Interviewer: How does a nanobody grip exposed strands where greasy side chains lie right beside charged ones? That is the problem at this site on the chemotaxis protein CheW, from Eubacteriales.

The target sequence is: MAAEVSKQYIIIYLNNIPHAIEIKYIESIIVMQNITRIPKAQSYFKGVINLRGDVVPVMSLRLRLKMDECDYTNSTRIIILKLEEHGAPVGVIVDAVKEVISLDDSDIEKLSYDETEEKASNSLGIGKYKDELISILNVPSIIGGEKKND

The starting nanobody is: QVQLQESGGGLVQPGGSLRLSCAASGRLDPIYNLGWFRQAPGKGREFVASIFLLNDRTDYTDSVKGRFTISRDNAKNTMYLQMNNLKPEDTATYYCARFLPTADLPRGVDADHWGQGTQVTVSS

The predicted pose of the binder on its target:
Amino acid sequence: MAAEVSKQYIIIYLNNIPHAIEIKYIESIIVMQNITRIPKAQSYFKGVINLRGDVVPVMSLRLRLKMDECDYTNSTRIIILKLEEHGAPVGVIVDAVKEVISLDDSDIEKLSYDETEEKASNSLGIGKYKDELISILNVPSIIGGEKKND
Amino acid sequence: QVQLQESGGGLVQPGGSLRLSCAASGRLDPIYNLGWFRQAPGKGREFVASIFLLNDRTDYTDSVKGRFTISRDNAKNTMYLQMNNLKPEDTATYYCARFLPTADLPRGVDADHWGQGTQVTVSS
Repeated sequence: MAAEVSKQYIIIYLNNIPHAIEIKYIESIIVMQNITRIPKAQSYFKGVINLRGDVVPVMSLRLRLKMDECDYTNSTRIIILKLEEHGAPVGVIVDAVKEVISLDDSDIEKLSYDETEEKASNSLGIGKYKDELISILNVPSIIGGEKKND
Repeated sequence: QVQLQESGGGLVQPGGSLRLSCAASGRLDPIYNLGWFRQAPGKGREFVASIFLLNDRTDYTDSVKGRFTISRDNAKNTMYLQMNNLKPEDTATYYCARFLPTADLPRGVDADHWGQGTQVTVSS
């Protein structure tokens, strides 16, 4: 029997819609706090926080995915992401964090066509878990920044 | 529900070692940190060390770095604090907690269980 390839994800919510972030990118999860605004930033870029002496940029994941913003609640979290062990951290604001799940390749349906380049670049596919469909986020695309032509 | 029970405190000479234990009952959601806080007489509780349950990343207040080590044993659902090279200023009641941190410091935000604590006394 061949070994099954499985990855772990954390389920987050945006507008009550579940999304998955692969846990390998997650450095920490912190409570919402005041964010220092930076003038002339893009709309999804909320500013910076001081993470134990490091200046860390923070974005609204809702706005990054072209959803409407909402008021923060007691469930709002900032997820600190890194693309690699020595990479610069980036914070993303999510409505809530739920649980860790495991998905293998058979649980994930890749997008079979491009609807738009922006949407396809922000999602790796759709995972199925306990009869729910969950968008698998393309973390490198999301936190790697927008193209210069934006 | 999560309940936390500390043990392992005691009296020790400067330079000595102690190992504190925090046994957890119930389910520990991976979004939380487990950590140690301490309170010296006449002072507020201060953060000592934490471990993030999702990825086992650890954090320490500066005064204990290199001397204290936090770890956990998932099979026993238990967190440990190994304290080496103890100093008189480490004298305090030590508390175990489950909590969510802030960006500036791992603080006891949303801590939902504090045991009675265990006394550590470092005396010459």

Designer: It has to cover nonpolar surface while leaving polar groups with partners or water. The structures and binding effects here come from prediction, so they are informed guesses rather than measurements. Numbering runs sequentially along each chain, without an antibody scheme.

Interviewer: The first step combines I31E in CDR1, F52L in CDR2 and A103G in CDR3. Does that loosen the binder's hold?

Designer: No, the predicted hold is firmer, and this becomes the running best. Binder E31 keeps isoleucine's contacts with target I29 and V97 and adds a salt bridge to target R77. Binder L52 touches only target S28, where phenylalanine also reached E27 and I29. Binder G103 gives up alanine's contact with target L51 and its hydrogen bonds to Q33 and R52. The new bridge may explain the gain, but no swap is isolated.

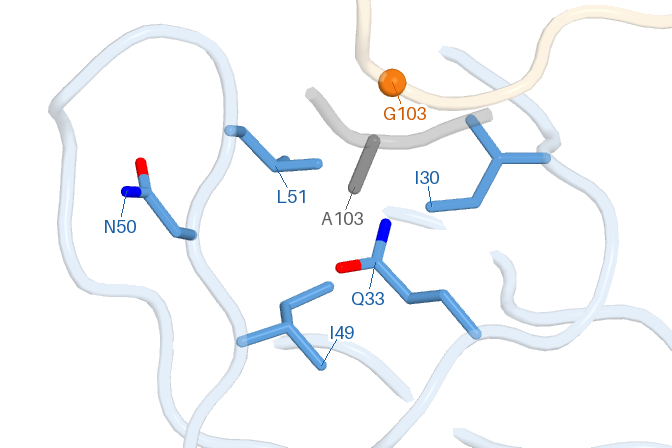
A103G near target I30, Q33 and L51, with the old side chain gray, the new residue orange and target residues blue. Only one of the repeated predictions is pictured each time, with dashes for its possible hydrogen bonds; the discussion ignores those that don't recur across predictions.

Interviewer: Is the variant with E31Y, plus T102M and D104Q in CDR3, a stronger binder?

Designer: No, it is predicted to be far weaker, with no reliable placement on the target. Tyrosine cannot form the salt bridge to target R77. Binder T102 lay against target V31 and hydrogen-bonded to Q33, while binder D104 bonded to target R52, both through backbone. Any of the swaps could be responsible.

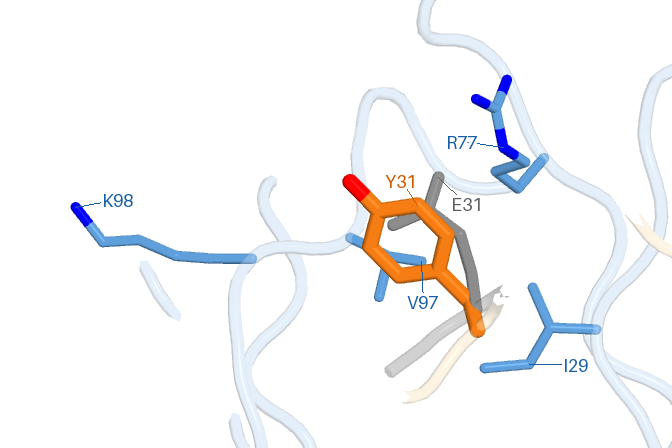
E31Y near target I29, R77 and V97.

Interviewer: Which way, if any, would P30H and E31W in CDR1, with L105Y in CDR3, move binding?

Designer: Sharply downward in the prediction, again without a trustworthy pose. Binder P30 rested against target I10, K98, E99 and V100, whereas binder L105 only grazed target R52. Larger rings might crowd CDR1, and the acid facing target R77 is gone, but these causes cannot be separated.

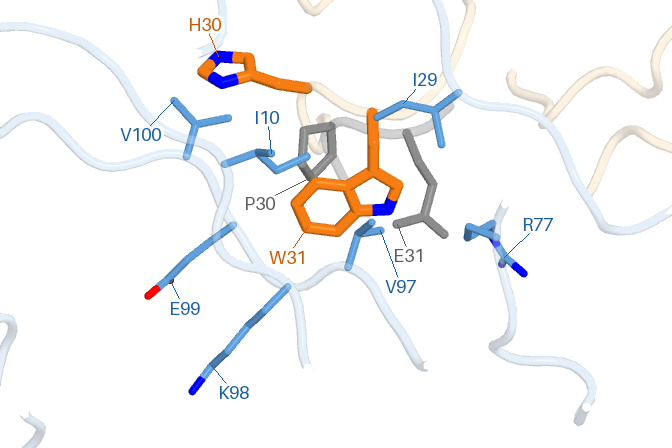
P30H and E31W near target I10, R77, V97 and V100.

Interviewer: Does G103F reduce the hold?

Designer: No, the modelled hold is about the same. Where glycine made little contact, phenylalanine lies against target I30, Q33, I49 and I78, and backbone hydrogen bonds to Q33 and R52 return. Meanwhile CDR2 loses contacts with target E27, S28 and I29, so gains and losses may cancel. Glycine stays.

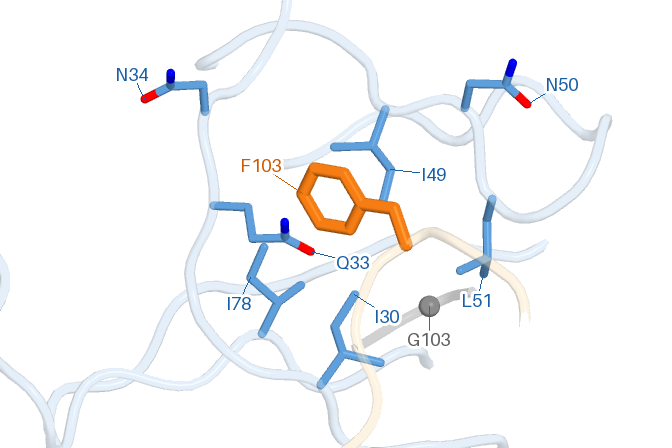
G103F near target I30, Q33, I49 and I78.

Interviewer: Does L54I, in CDR2, make a stronger binder?

Designer: Yes, it is predicted to be stronger and becomes the running best. Both side chains nestle among target I10, I23, I26 and I29, a nonpolar patch suited to hydrocarbon. Isoleucine branches nearer the backbone and may fit more snugly, though its unchanged partners do not explain the gain.

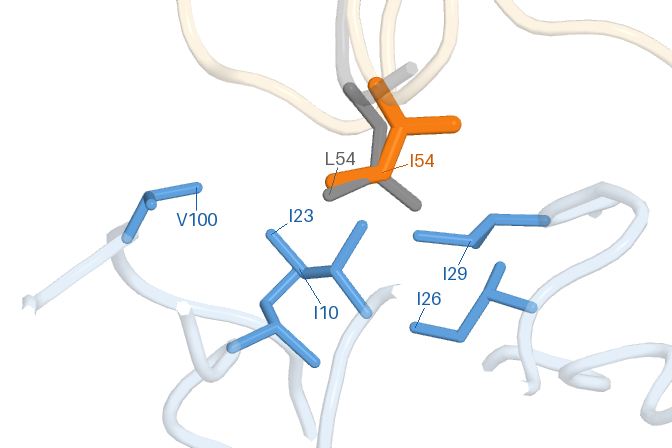
L54I among target I10, I23, I26 and I29.

Interviewer: Where does D59W, also in CDR2, take binding?

Designer: Downward, by the prediction. Binder D59 formed a salt bridge with target R52, and tryptophan trades that for contact with target S28. Binder I54 newly reaches target V100, and binder R57 bonds to the backbone of target E27, but these apparently cannot replace the charge pair. Aspartate stays.

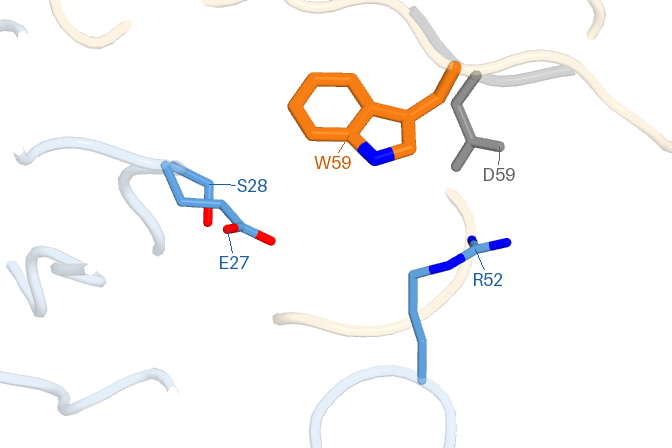
D59W near target E27, S28 and R52.

Interviewer: Do N33A in CDR1 and V109S in CDR3 weaken the grip?

Designer: No, the computed grip tightens, and both swaps join the running best. Neither position touches the target consistently, before or after, so contacts offer no explanation. One or both might help the loops settle.

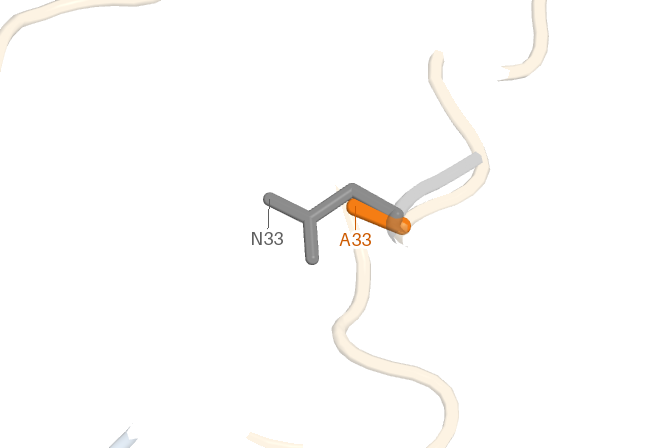
N33A, with no target residue near enough to draw.

Interviewer: Is the R57K variant, in CDR2, a stronger binder?

Designer: No, it is expected to bind about as well. Binder R57 leaned on target E27 and formed a salt bridge with target E85. Lysine still leans on E27 and moves the bridge there, so either positive side chain seems to find an acid. Arginine is retained.

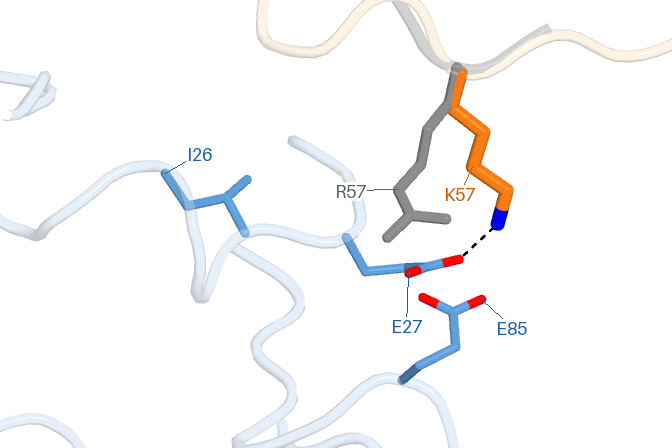
R57K near target E27 and E85.

Interviewer: In what direction would T102S shift binding?

Designer: It stays roughly put in the prediction. Serine lacks threonine's methyl group and loses the contact with target V31, but the backbone hydrogen bond to target Q33 survives. That methyl seems to contribute little, and the running best is unchanged.

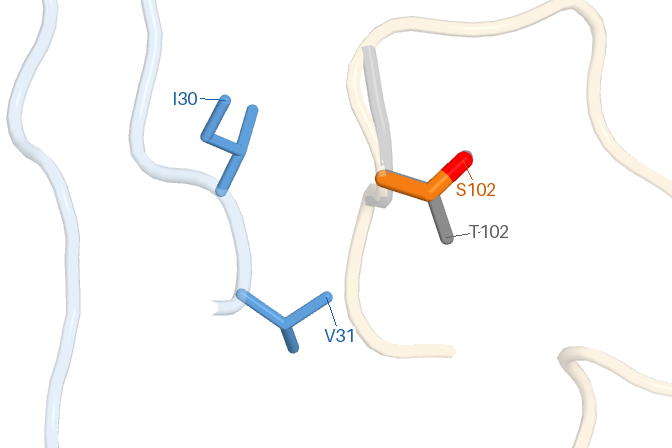
T102S near target I30 and V31.

Interviewer: Do L100A and P106D, both in CDR3, reduce the hold?

Designer: Yes, the predicted hold falls greatly. Binder L100 covered target V31 and R77, which alanine scarcely reaches. Binder P106 brushed target R52, and aspartate finds no lasting partner. Binder E31 also loses its bridge to target R77, although binder R27 gains one with target E99. Leucine may help position that arginine on the target, or proline may brace the loop.

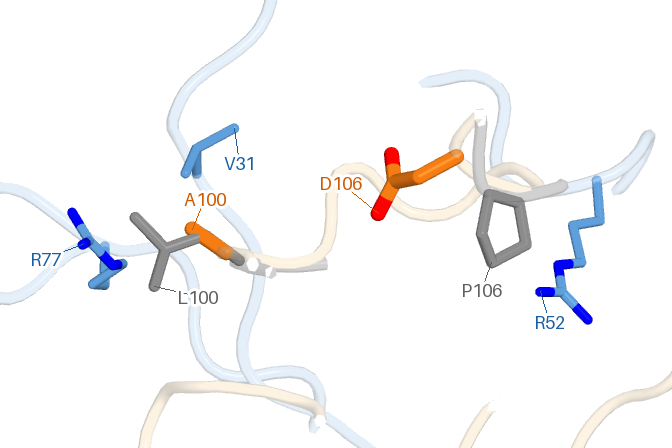
L100A and P106D near target V31, R52 and R77.

Interviewer: Is a variant carrying I54R, G103L and P106R stronger?

Designer: No, it is modelled as far weaker, with no dependable pose. Binder positions 103 and 106 had only glancing contacts, while binder I54 sat among the target's isoleucines. Burying a charge there would be costly, which makes I54R my main suspect, though it is not isolated.

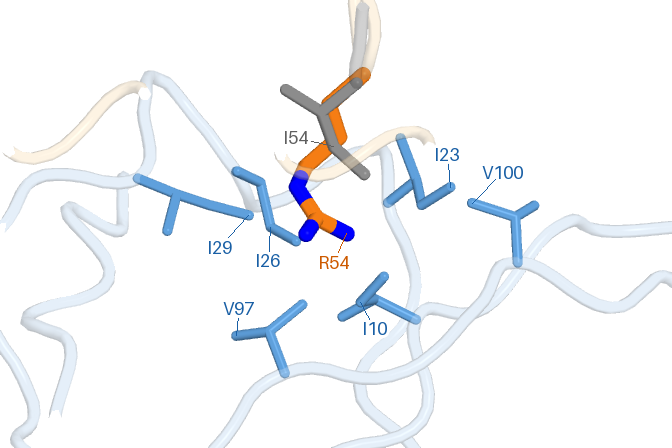
I54R, laid onto the earlier design's pose, near target I10, I23, I26 and I29.

Interviewer: What does G103A, restoring the original residue, do to binding?

Designer: The prediction hardly moves. Alanine regains the contact with target L51 and the backbone hydrogen bond to target R52, while binder T102 loses its bond to target Q33. This looks like another even trade, and it hints that glycine contributed little to the first step's gain. The running best stands.

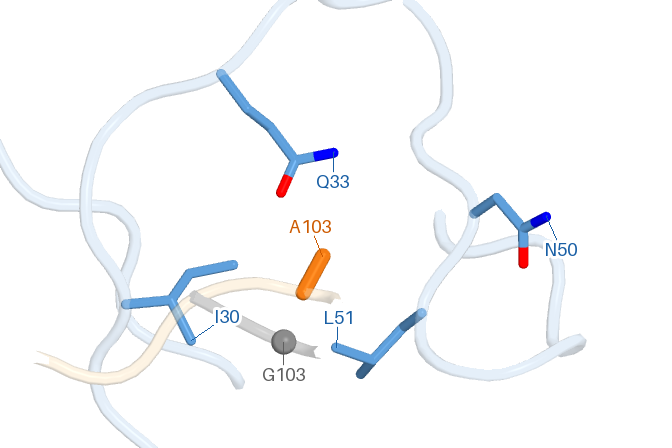
G103A near target I30, Q33 and L51.

Interviewer: Do E31M, R57K and G103Y together loosen the hold?

Designer: Yes, the computed hold is much looser. Binder M31 cannot pair with target R77 and only skims I29 and V97. Binder K57 again bridges to target E27 instead of E85. Binder Y103 meets target Q33 and L51, as binder T102 loses its bond to Q33. R57K alone was neutral, as was the similar G103F, so I suspect E31M, though tyrosine could contribute.

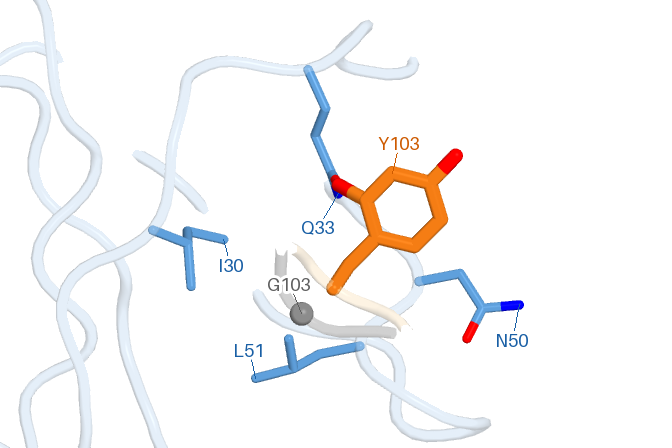
G103Y near target I30, Q33 and L51.

Interviewer: Does P101V, in CDR3, give a stronger binder?

Designer: No, predicted binding is much the same. Valine adds a contact with target I30 and keeps the backbone-to-backbone hydrogen bond to target V31. That bond may matter more than the side chain, and proline stays.

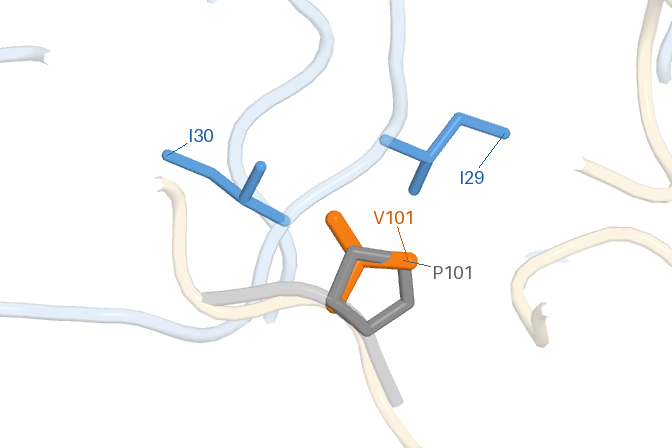
P101V near target I29 and I30.

Interviewer: Which way do E31W, R57N and P106V move binding?

Designer: Far downward, according to the prediction. Binder W31 lies against target V97 and K98, giving up I29 and the bridge to R77. Binder N57 exchanges the bridge to target E85 for a bond to the backbone of target E27, and binder V106 loses proline's light touch on target R52. Binder G103 gains backbone bonds as T102 loses one. The missing salt bridges are a plausible cause, but blame cannot be assigned to one swap.

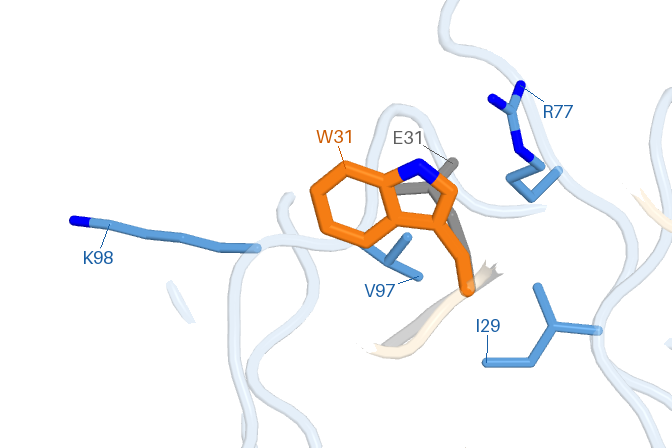
E31W near target R77, V97 and K98.

Interviewer: Which design is best overall?

Designer: The one from the seventh step, carrying I31E, N33A, F52L, L54I, A103G and V109S. It is predicted to bind far better than the start, with a confidently modelled interface.

Its sequence is: QVQLQESGGGLVQPGGSLRLSCAASGRLDPEYALGWFRQAPGKGREFVASILLINDRTDYTDSVKGRFTISRDNAKNTMYLQMNNLKPEDTATYYCARFLPTGDLPRGSDADHWGQGTQVTVSS

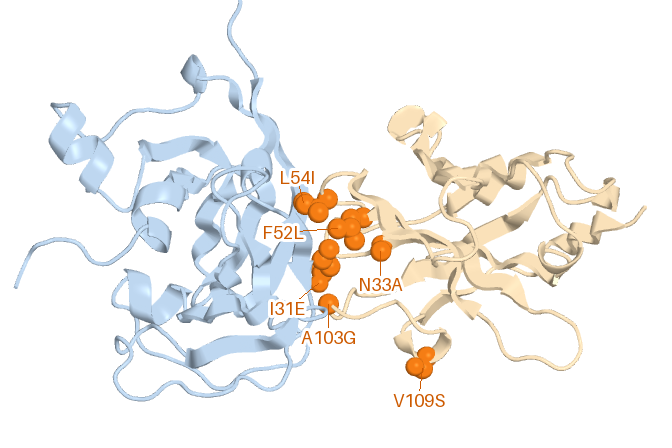
The final complex, with the target pale blue, the binder pale orange and side chains that differ from the start as orange spheres.

Interviewer: So what does this target want from a binder?

Designer: The predictions favor nonpolar contacts flanked by matched charges. Binder position 54 suits a branched hydrocarbon, with isoleucine preferred to leucine, against target I10, I23, I26 and I29. Binder P30 and L100 cover target V100 and V31, respectively. Around them, the favored design has an acid at binder 31 for target R77, an acid at 59 for target R52, and arginine at 57 for target E85, though lysine paired with E27 does as well. Hydrogen bonds run from binder N55 to the backbone of target I26 and E27, and from the backbone of binder 101 and 102 to target V31 and Q33.

Binder positions 101 to 103 tolerate some single swaps, but extra contacts there bring no predicted gain. The predictions argue against trading the acids for bulky neutral residues, putting a charge at 54, shrinking L100 or replacing P106. Apart from D59W, those warnings rest on combined swaps and are less certain.